# Varying a nanobody against a Streptomyces CSD domain-containing protein

The target is a CSD domain-containing protein from Streptomyces, possibly a single domain of it: MDGRSKGFVHSFNRAGGYGFVVPLGSEEQIWFSAEDIEGEDRALSEGQQVSFVLVLGDGRFEAKELRA

The starting binder is this nanobody, numbered sequentially along the chain: QVQLVESGGGLVQPGGSLRLSCVASGFTFNPGTAILSGWFRQAPGKEREGLSQITSGGGGSTSYSDSVKGRFTISRDNAKNTVYLQMNSLKPEDTAVYYCARADIDRTWTAVAIYWGQGTQVTVSS

Computed backbone of the complex, before any changes:
């Protein structure tokens, strides 16, 4: 199952290399690593719309393969 | 809204087996909803640990953490809206509260709803 979802970047901690997205239809903040951002810059902006694959990560749901 | 209830926990000796169940109840899903289900556990004084996941669909894709791979098996019975965790070769280190979790992904709108169970205690002790 492809399982791609859409959401908005809630926050991105550039120094820490992680952030949170809020999926459409949910209030839950979903963690992601900067390493999972597609593209050379590996950075996202607060409020930016992204798509991603939701996975069950270590201790929480996580977003992978983030595309802006 | 979906509610998740775990069961099947308890006291078991090292080397024993348990089968956990996670029953989903509530409103029926829209056609085309994708389901990602999984199990987490949290031992006293430790951070919550993801164990296994399974996706909806005919074959259902599964994955496991290294700590349980080969010993635990996740499975699903769609007719009963139930996800299982078969736990074999249990060790004292497997003592924890086990939680099921579920994400419903609405492919039409690509929206997500996330649900957590209340947890069931598993104790592995002689």
């Amino acid at each position: 199952m492809d399982g791609r979802s859409k959401g908005f970047v809630h926050s991105f901690n550039r120094a820490g290399g992680y952030g949170f997205v809020v999926p459409l239809g949910s209030e839950e903040q979903i963690w992601f690593s900067a390493e999972d951002i597609e593209g050379e810059d590996r950075a996202l902006s607060e409020g930016q719309q992204v798509s991603f694959v939701l996975v069950l990560g270590d201790g929480r749901f996580e977003a992978k393969e983030l595309r802006a | 809204q979906v509610q998740l209830v775990e069961s099947g926990g308890g006291l078991v000796q090292p080397g024993g087996s348990l089968r956990l169940s996670c029953v989903a109840s509530g409103f029926t899903f829209n056609p085309g909803t994708a389901i990602l289900s999984g199990w987490f556990r949290q031992a006293p004084g430790k951070e919550r640990e993801g164990l296994s996941q399974i996706t909806s669909g005919g074959g259902g894709s599964t994955s496991y953490s290294d700590s349980v791979k080969g010993r635990f098996t996740i499975s699903r019975d769609n007719a009963k809206n139930t996800v299982y965790l078969q736990m074999n070769s249990l060790k004292p280190e497997d003592t924890a509260v086990y939680y099921c979790a579920r994400a419903d992904i609405d492919r039409t709108w690509t929206a997500v709803a996330i649900y957590w169970g209340q947890g069931t205690q598993v104790t592995v002790s002689s």

All structures and binding changes here are computed predictions, not measurements.

Round 1. The mutation p.Gln53Arg replaces a glutamine in the binder's CDR2 that rests against target Leu56 and hydrogen-bonds to its backbone. This variant is predicted to engage the target less strongly than its parent, the starting design, which stays in place. No reliable bound structure emerges, so it is only a guess that the longer, charged arginine cannot reproduce glutamine's bond.

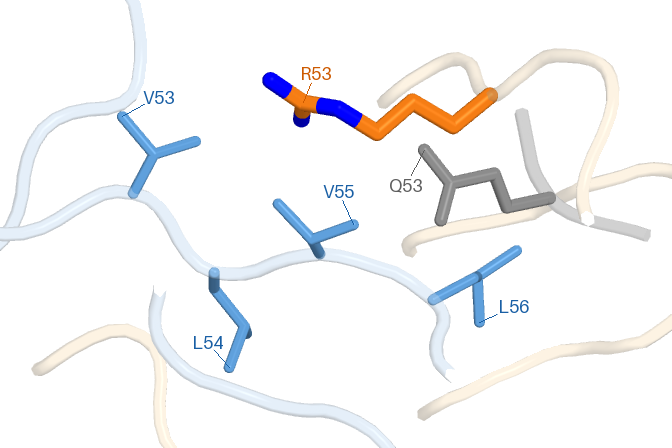
The p.Gln53Arg site, with the old side chain in gray, the new one in orange and target Val53, Leu54, Val55 and Leu56 in blue. Throughout, dashed lines are the polar contacts of just the one model drawn; the discussion ignores those that don't recur across predictions.

Round 2. In CDR3, p.Arg107Leu changes an arginine that lies against target Met1. The mutation leaves the binder neither more nor less potent in predicted binding, and is not kept. Leucine finds no lasting partner on the target, which suggests that the arginine's contact is worth little.

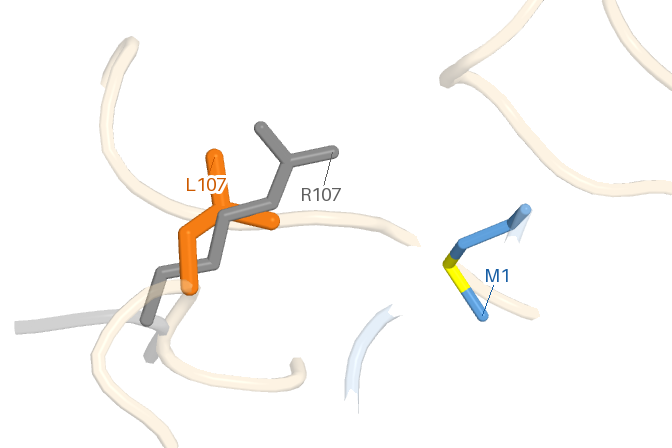
The p.Arg107Leu site with target Met1.

Round 3. The pair p.Ala101Thr + p.Thr110Val alters two CDR3 residues. Binder Ala101 touches target Phe61, while binder Thr110 lies along target Ser5 and Lys6, sharing a backbone hydrogen bond with the lysine. Should both mutations be made, recognition is expected to continue about unaltered, so the parent stays. The new threonine reaches target Leu56 as well as Phe61. The valine meets target Lys6 and Leu24 without the backbone bond, and binder Ala34 leaves target Met1. Gains and losses may simply cancel.

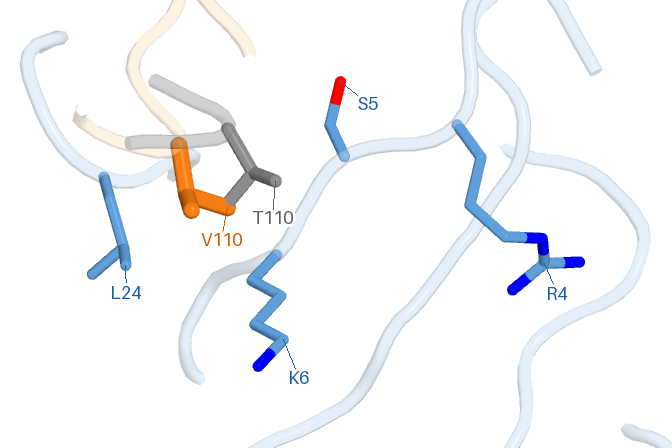
The p.Thr110Val site with target Arg4, Ser5, Lys6 and Leu24.

Round 4. With p.Ala34Gln + p.Thr110Phe, the CDR1 alanine touching target Met1 changes along with the threonine beside target Ser5 and Lys6. The variant is predicted to engage the target more strongly than the parent, and takes its place. Binder Gln34 hydrogen-bonds to the backbone of target Gly3, which alanine's methyl group cannot do. Binder Phe110 keeps the threonine's contacts and backbone bond while offering a broader surface. Either could help, and this round cannot separate them.

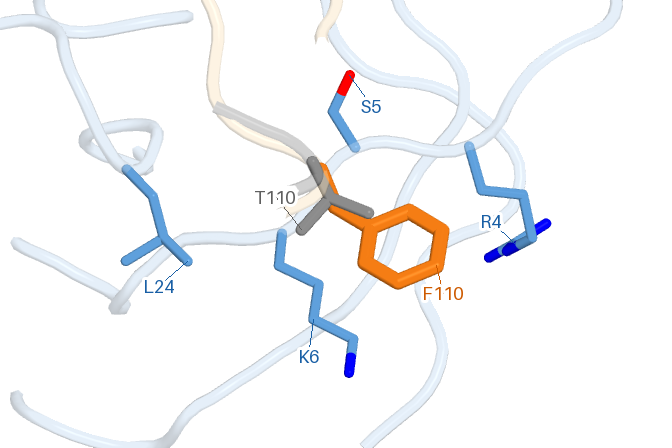
The p.Thr110Phe site with target Arg4, Ser5, Lys6 and Leu24.

Round 5. The mutation p.Gly38Leu adds a side chain to a CDR1 glycine that only grazes target Leu56. It renders the binder far less potent in predicted binding, and is dropped. The variant cannot be placed on the target with confidence. Plausibly, leucine takes up room that the two proteins need in order to come together.

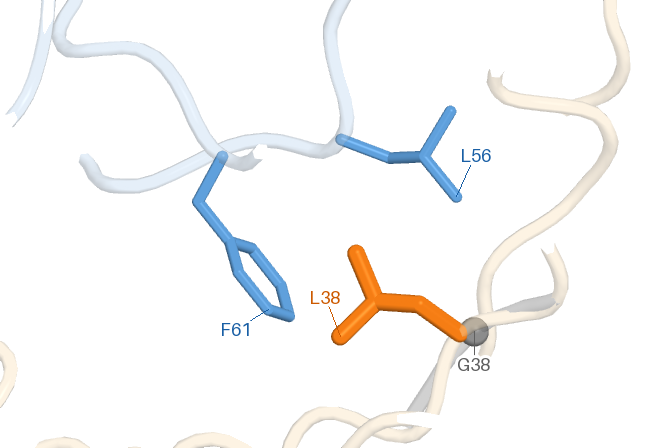
The p.Gly38Leu variant laid onto the parent's pose, with target Leu56 and Phe61.

Round 6. Next comes p.Leu36Tyr + p.Phe110Tyr. Binder Leu36, in CDR1, nestles against target Leu54, Val55 and Phe61, and binder Phe110 adjoins target Ser5 and Lys6. Should both become tyrosine, recognition is expected to deteriorate sharply, so the parent stands. There is no dependable complex to inspect. A larger, more polar residue may suit the leucine's hydrophobic patch poorly, but either mutation could be responsible.

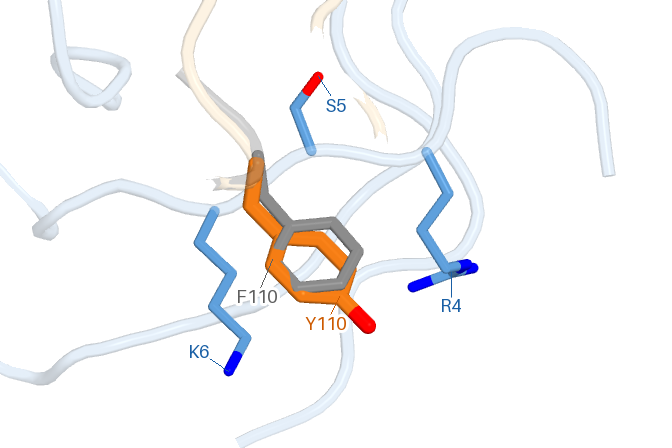
The p.Phe110Tyr site with target Arg4, Ser5 and Lys6.

Round 7. The mutation p.Gln53Ile puts a branched hydrocarbon in place of the glutamine bonded to target Leu56. This variant is predicted to engage the target far less strongly than the parent, and is set aside. Isoleucine still touches that leucine, but its side chain cannot hydrogen-bond. Binder Leu36 also loses target Val55, and framework Arg48 loses its bond to the backbone of target Gly59, although framework Phe40 gains target Phe61. Glutamine may help hold this whole stretch of the target in register.

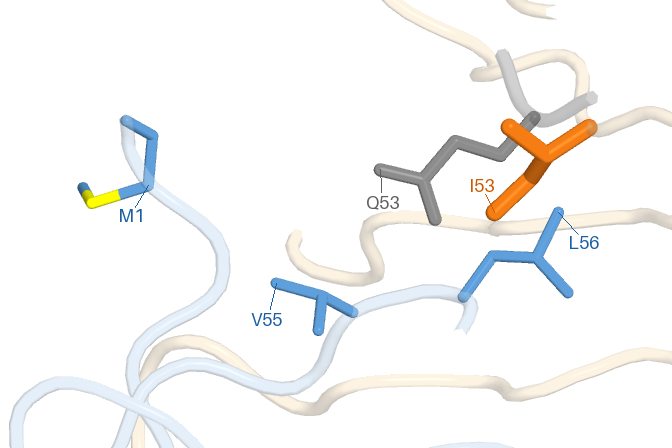
The p.Gln53Ile site with target Met1, Val55 and Leu56.

Round 8. In CDR3, p.Ile114Leu reshapes a side chain that sits against target Glu28 and Phe61. It makes the binder neither more nor less potent in modelled binding, and isoleucine stays. Leucine touches the same two residues, so the position of the branch seems to matter little.

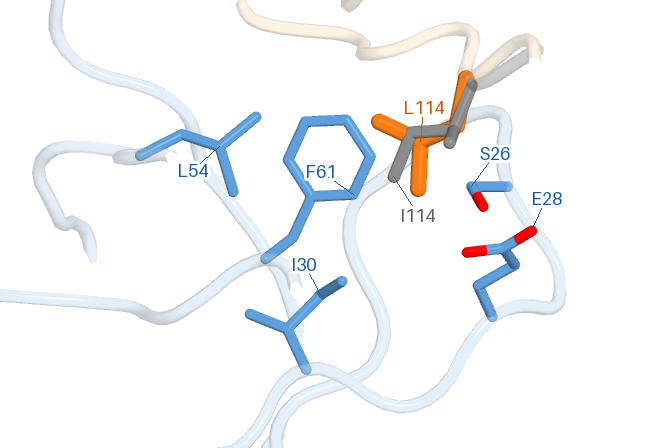
The p.Ile114Leu site with target Ser26, Glu28, Ile30, Leu54 and Phe61.

Round 9. The mutation p.Trp109Thr swaps a CDR3 tryptophan that only brushes target Leu24 for a small polar residue. Should it be made, recognition is expected to improve, and this variant becomes the parent. Threonine has equally little contact with that leucine, so the contacts do not explain the gain. An effect on the shape of the CDR3 loop is one possibility.

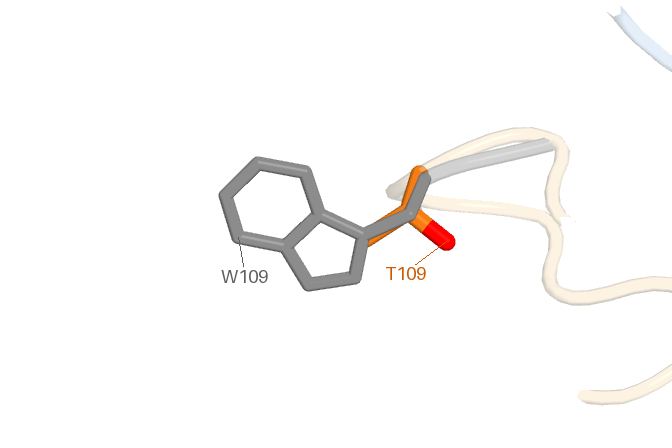
The p.Trp109Thr site, with no target residue near enough to draw.

Round 10. With p.Ala103Val, a CDR3 alanine resting on target Phe61 gains two methyl groups. The variant is predicted to engage the target less strongly than the parent, and is not kept. Valine holds the same contact, but other residues rearrange: binder Phe40 gains target Phe61, and target Leu54 trades binder Leu36 for binder Val112. The extra bulk may disturb an already close fit.

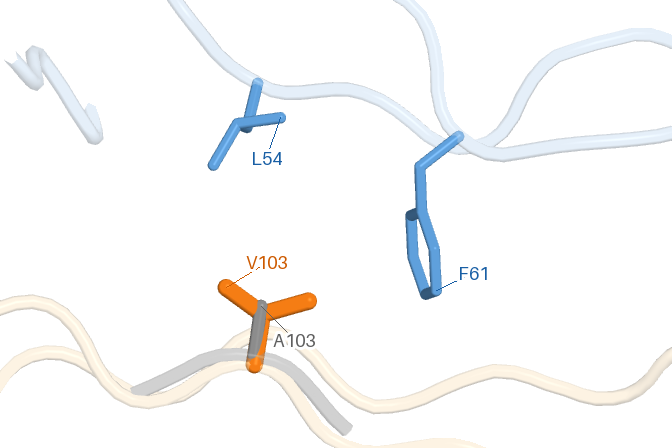
The p.Ala103Val site with target Leu54 and Phe61.

Round 11. The mutation p.Ala103Trp places a double ring at the same site against target Phe61. It renders the binder far less potent in predicted binding, so alanine stays. Tryptophan reaches target Leu54 and Phe61, while binder Phe40 gains target Phe61 and binder Ile105 gains target Gly3. However, binder Leu36 loses target Val55, and target Gly59 loses both its contact with binder Phe40 and its bond to binder Arg48. Together with the valine result, this suggests that the cost grows with side-chain size.

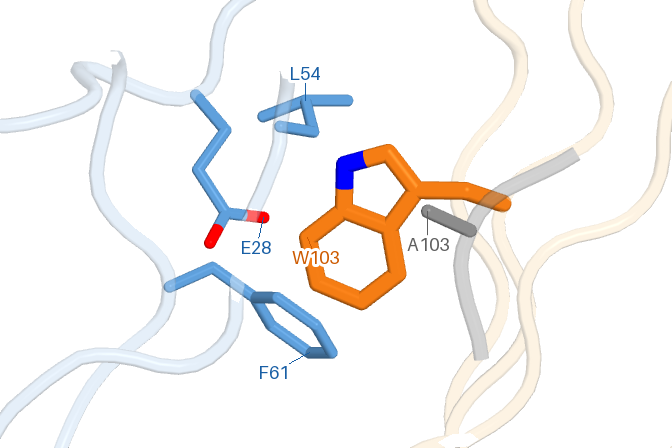
The p.Ala103Trp site with target Glu28, Leu54 and Phe61.

Round 12. The pair p.Gln53Val + p.Phe110Ala changes the glutamine bonded to target Leu56 and the ring beside target Ser5 and Lys6. Should both be made, recognition is expected to deteriorate greatly, and neither is carried forward. Valine touches target Leu56 without the hydrogen bond, whereas alanine preserves the phenylalanine's contacts and backbone bond. Binder Ile105 picks up target Leu54, and binder Val112 adds a backbone bond to target Ser26. Round 7 makes the missing glutamine a likely cause, though removing the ring may contribute.

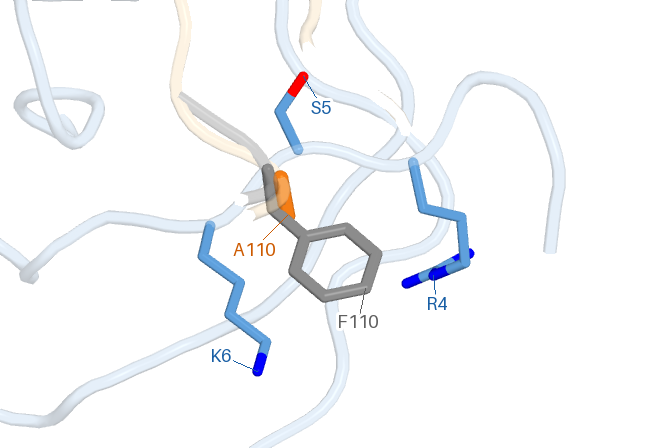
The p.Phe110Ala site with target Arg4, Ser5 and Lys6.

Round 13. In p.Ala111Met + p.Ile114Thr, the CDR3 alanine on target Leu24 changes along with the isoleucine on target Glu28 and Phe61. The variant is predicted to engage the target less strongly than the parent, which is retained. Methionine extends to target Gly25, threonine keeps both partners and hydrogen-bonds to target Glu28, and binder Ile105 gains target Leu54. The backbone bond of binder Phe110 moves from target Lys6 to Ser5. A new polar bond may not repay lost hydrophobic surface at binder position 114, but neither mutation is tested alone.

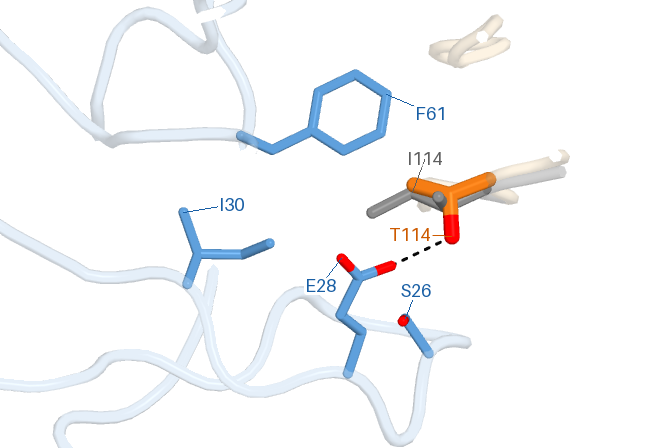
The p.Ile114Thr site with target Ser26, Glu28, Ile30 and Phe61.

Round 14. The pair p.Leu36Asp + p.Val112Ser replaces the leucine on target Leu54, Val55 and Phe61, and a CDR3 valine that touches target Pro23 and pairs backbones with target Leu24. It renders the binder less potent in predicted binding, and is dropped. Aspartate only skims target Leu54 and Phe61, and framework Trp116 loses that phenylalanine. Serine keeps the backbone pairing, adds another with target Ser26 and bonds to target Ser5, while binder Ile105 gains target Leu54. A charge facing a hydrophobic patch is a plausible cost, though the serine may share the blame.

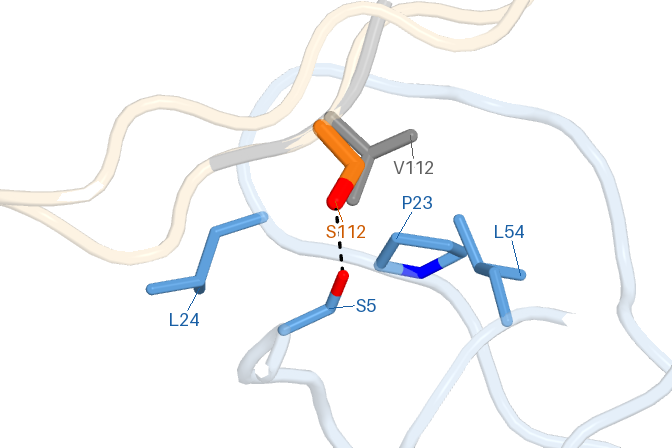
The p.Val112Ser site with target Ser5, Pro23, Leu24 and Leu54.

Round 15. The mutation p.Gln53Phe brings an aromatic ring to the site where glutamine bonds to the backbone of target Leu56. Should it be made, recognition is expected to deteriorate, so glutamine stays. Phenylalanine keeps the packing and loses the bond, just as isoleucine and valine do. Hydrophobic contact alone appears insufficient here.

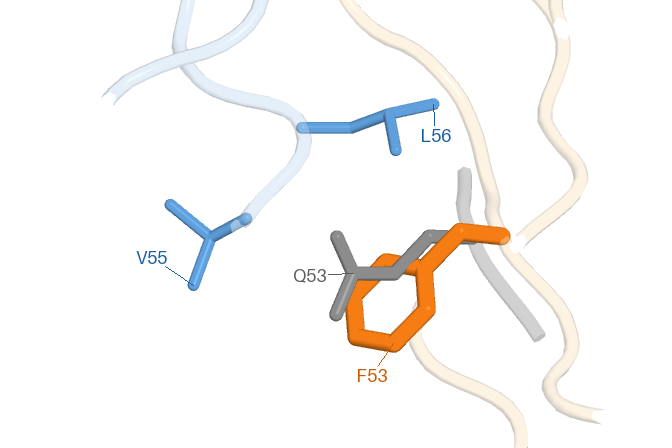
The p.Gln53Phe site with target Val55 and Leu56.

Round 16. With p.Gly38Ser, the glycine that grazes target Leu56 acquires a small polar side chain. The variant is predicted to engage the target less strongly than the parent, and is set aside. Serine touches target Phe61, while binder Ala103 loses its contact with that ring. Binder Ile105 gains target Gly3, and binder Val112 gains a backbone bond to target Ser26. Given the larger drop with leucine, even a small side chain may crowd this spot.

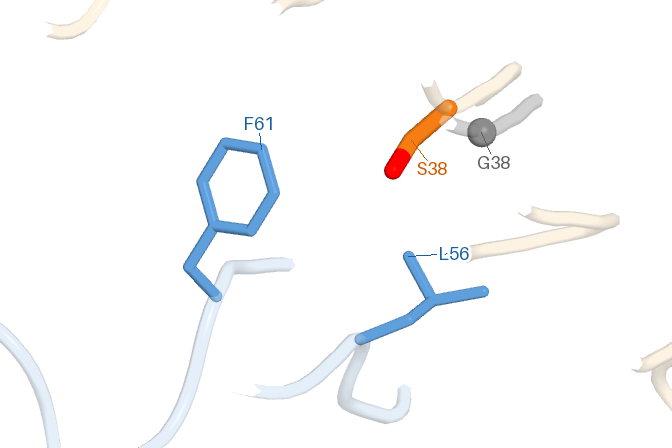
The p.Gly38Ser site with target Leu56 and Phe61.

Round 17. The mutation p.Ile114Phe exchanges the isoleucine on target Glu28 and Phe61 for an aromatic residue. It renders the binder more potent in predicted binding, and the variant becomes the parent. Phenylalanine keeps both partners and adds target Pro23, Ser26, Ile30 and Leu54, while binder Ile105 gains target Gly3 and Leu54. The ring probably fills a broad, largely hydrophobic hollow that isoleucine and leucine only partly occupy.

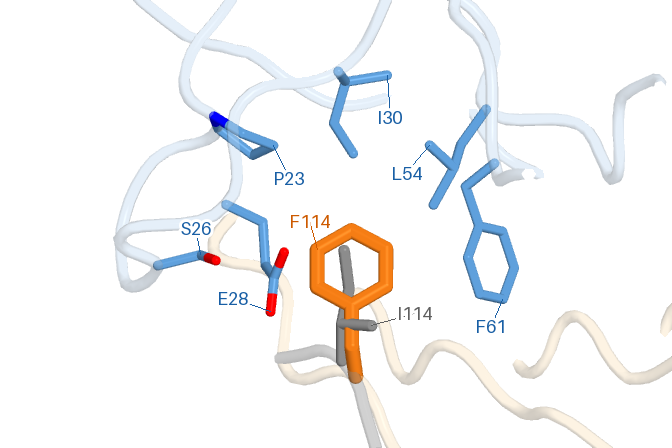
The p.Ile114Phe site with target Pro23, Ser26, Glu28, Ile30, Leu54 and Phe61.

Round 18. In CDR3, p.Arg102Gly removes a side chain from a residue in only marginal contact with target Phe61. Should it be made, recognition is expected to deteriorate, so arginine stays. Glycine is just as marginal, and the contacts offer no explanation. Its flexibility might loosen the loop.

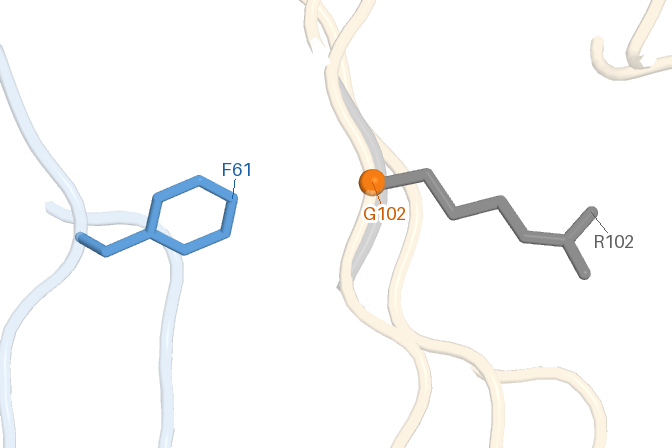
The p.Arg102Gly site with target Phe61.

The best design overall comes from round 17 and carries p.Ala34Gln + p.Trp109Thr + p.Thr110Phe + p.Ile114Phe. Its predicted binding is far better than that of the start, and its interface is modelled with confidence.

Its sequence is: QVQLVESGGGLVQPGGSLRLSCVASGFTFNPGTQILSGWFRQAPGKEREGLSQITSGGGGSTSYSDSVKGRFTISRDNAKNTVYLQMNSLKPEDTAVYYCARADIDRTTFAVAFYWGQGTQVTVSS

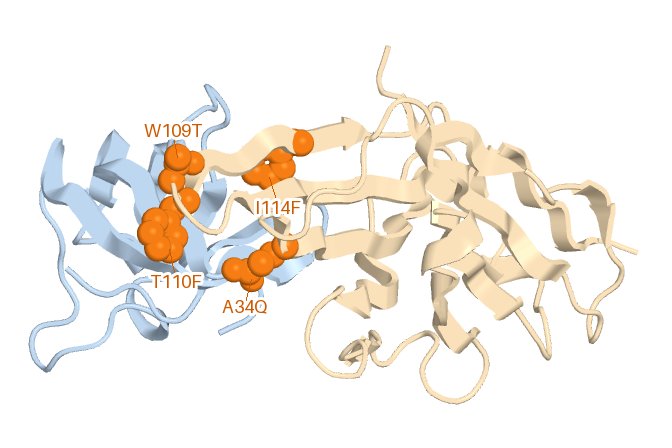
The final complex, with the target in pale blue, the binder in pale orange and the side chains that differ from the start as orange spheres.

The predictions favor a binder that covers the hydrophobic surface around target Leu54 and Phe61 with side chains of well-matched size. On the binder, that means phenylalanine at 114 and leucine at 36, supported by Ala101 and Trp116. Binder positions 38 and 103 do best as glycine and alanine, so the same patch seems to welcome bulk at one site and resist it at others.

Around this core, the favored design hydrogen-bonds to the target's backbone. Binder Gln53, bonded to target Leu56, outranks every replacement tried. Binder Arg48, Gln34 and Val112 bond to target Gly59, Gly3 and Leu24, respectively. The predictions also prefer threonine to tryptophan at binder position 109, and support binder Gln34 and Phe110 as a pair.

What the predictions discourage in the binder is replacing Gln53, enlarging Gly38 or Ala103, and cutting Arg102 back to glycine. Polar residues at binder positions 36 and 114 also look unpromising, though that evidence comes only from paired mutations. Extra contacts alone are a poor guide, since several variants add them and still lose predicted binding.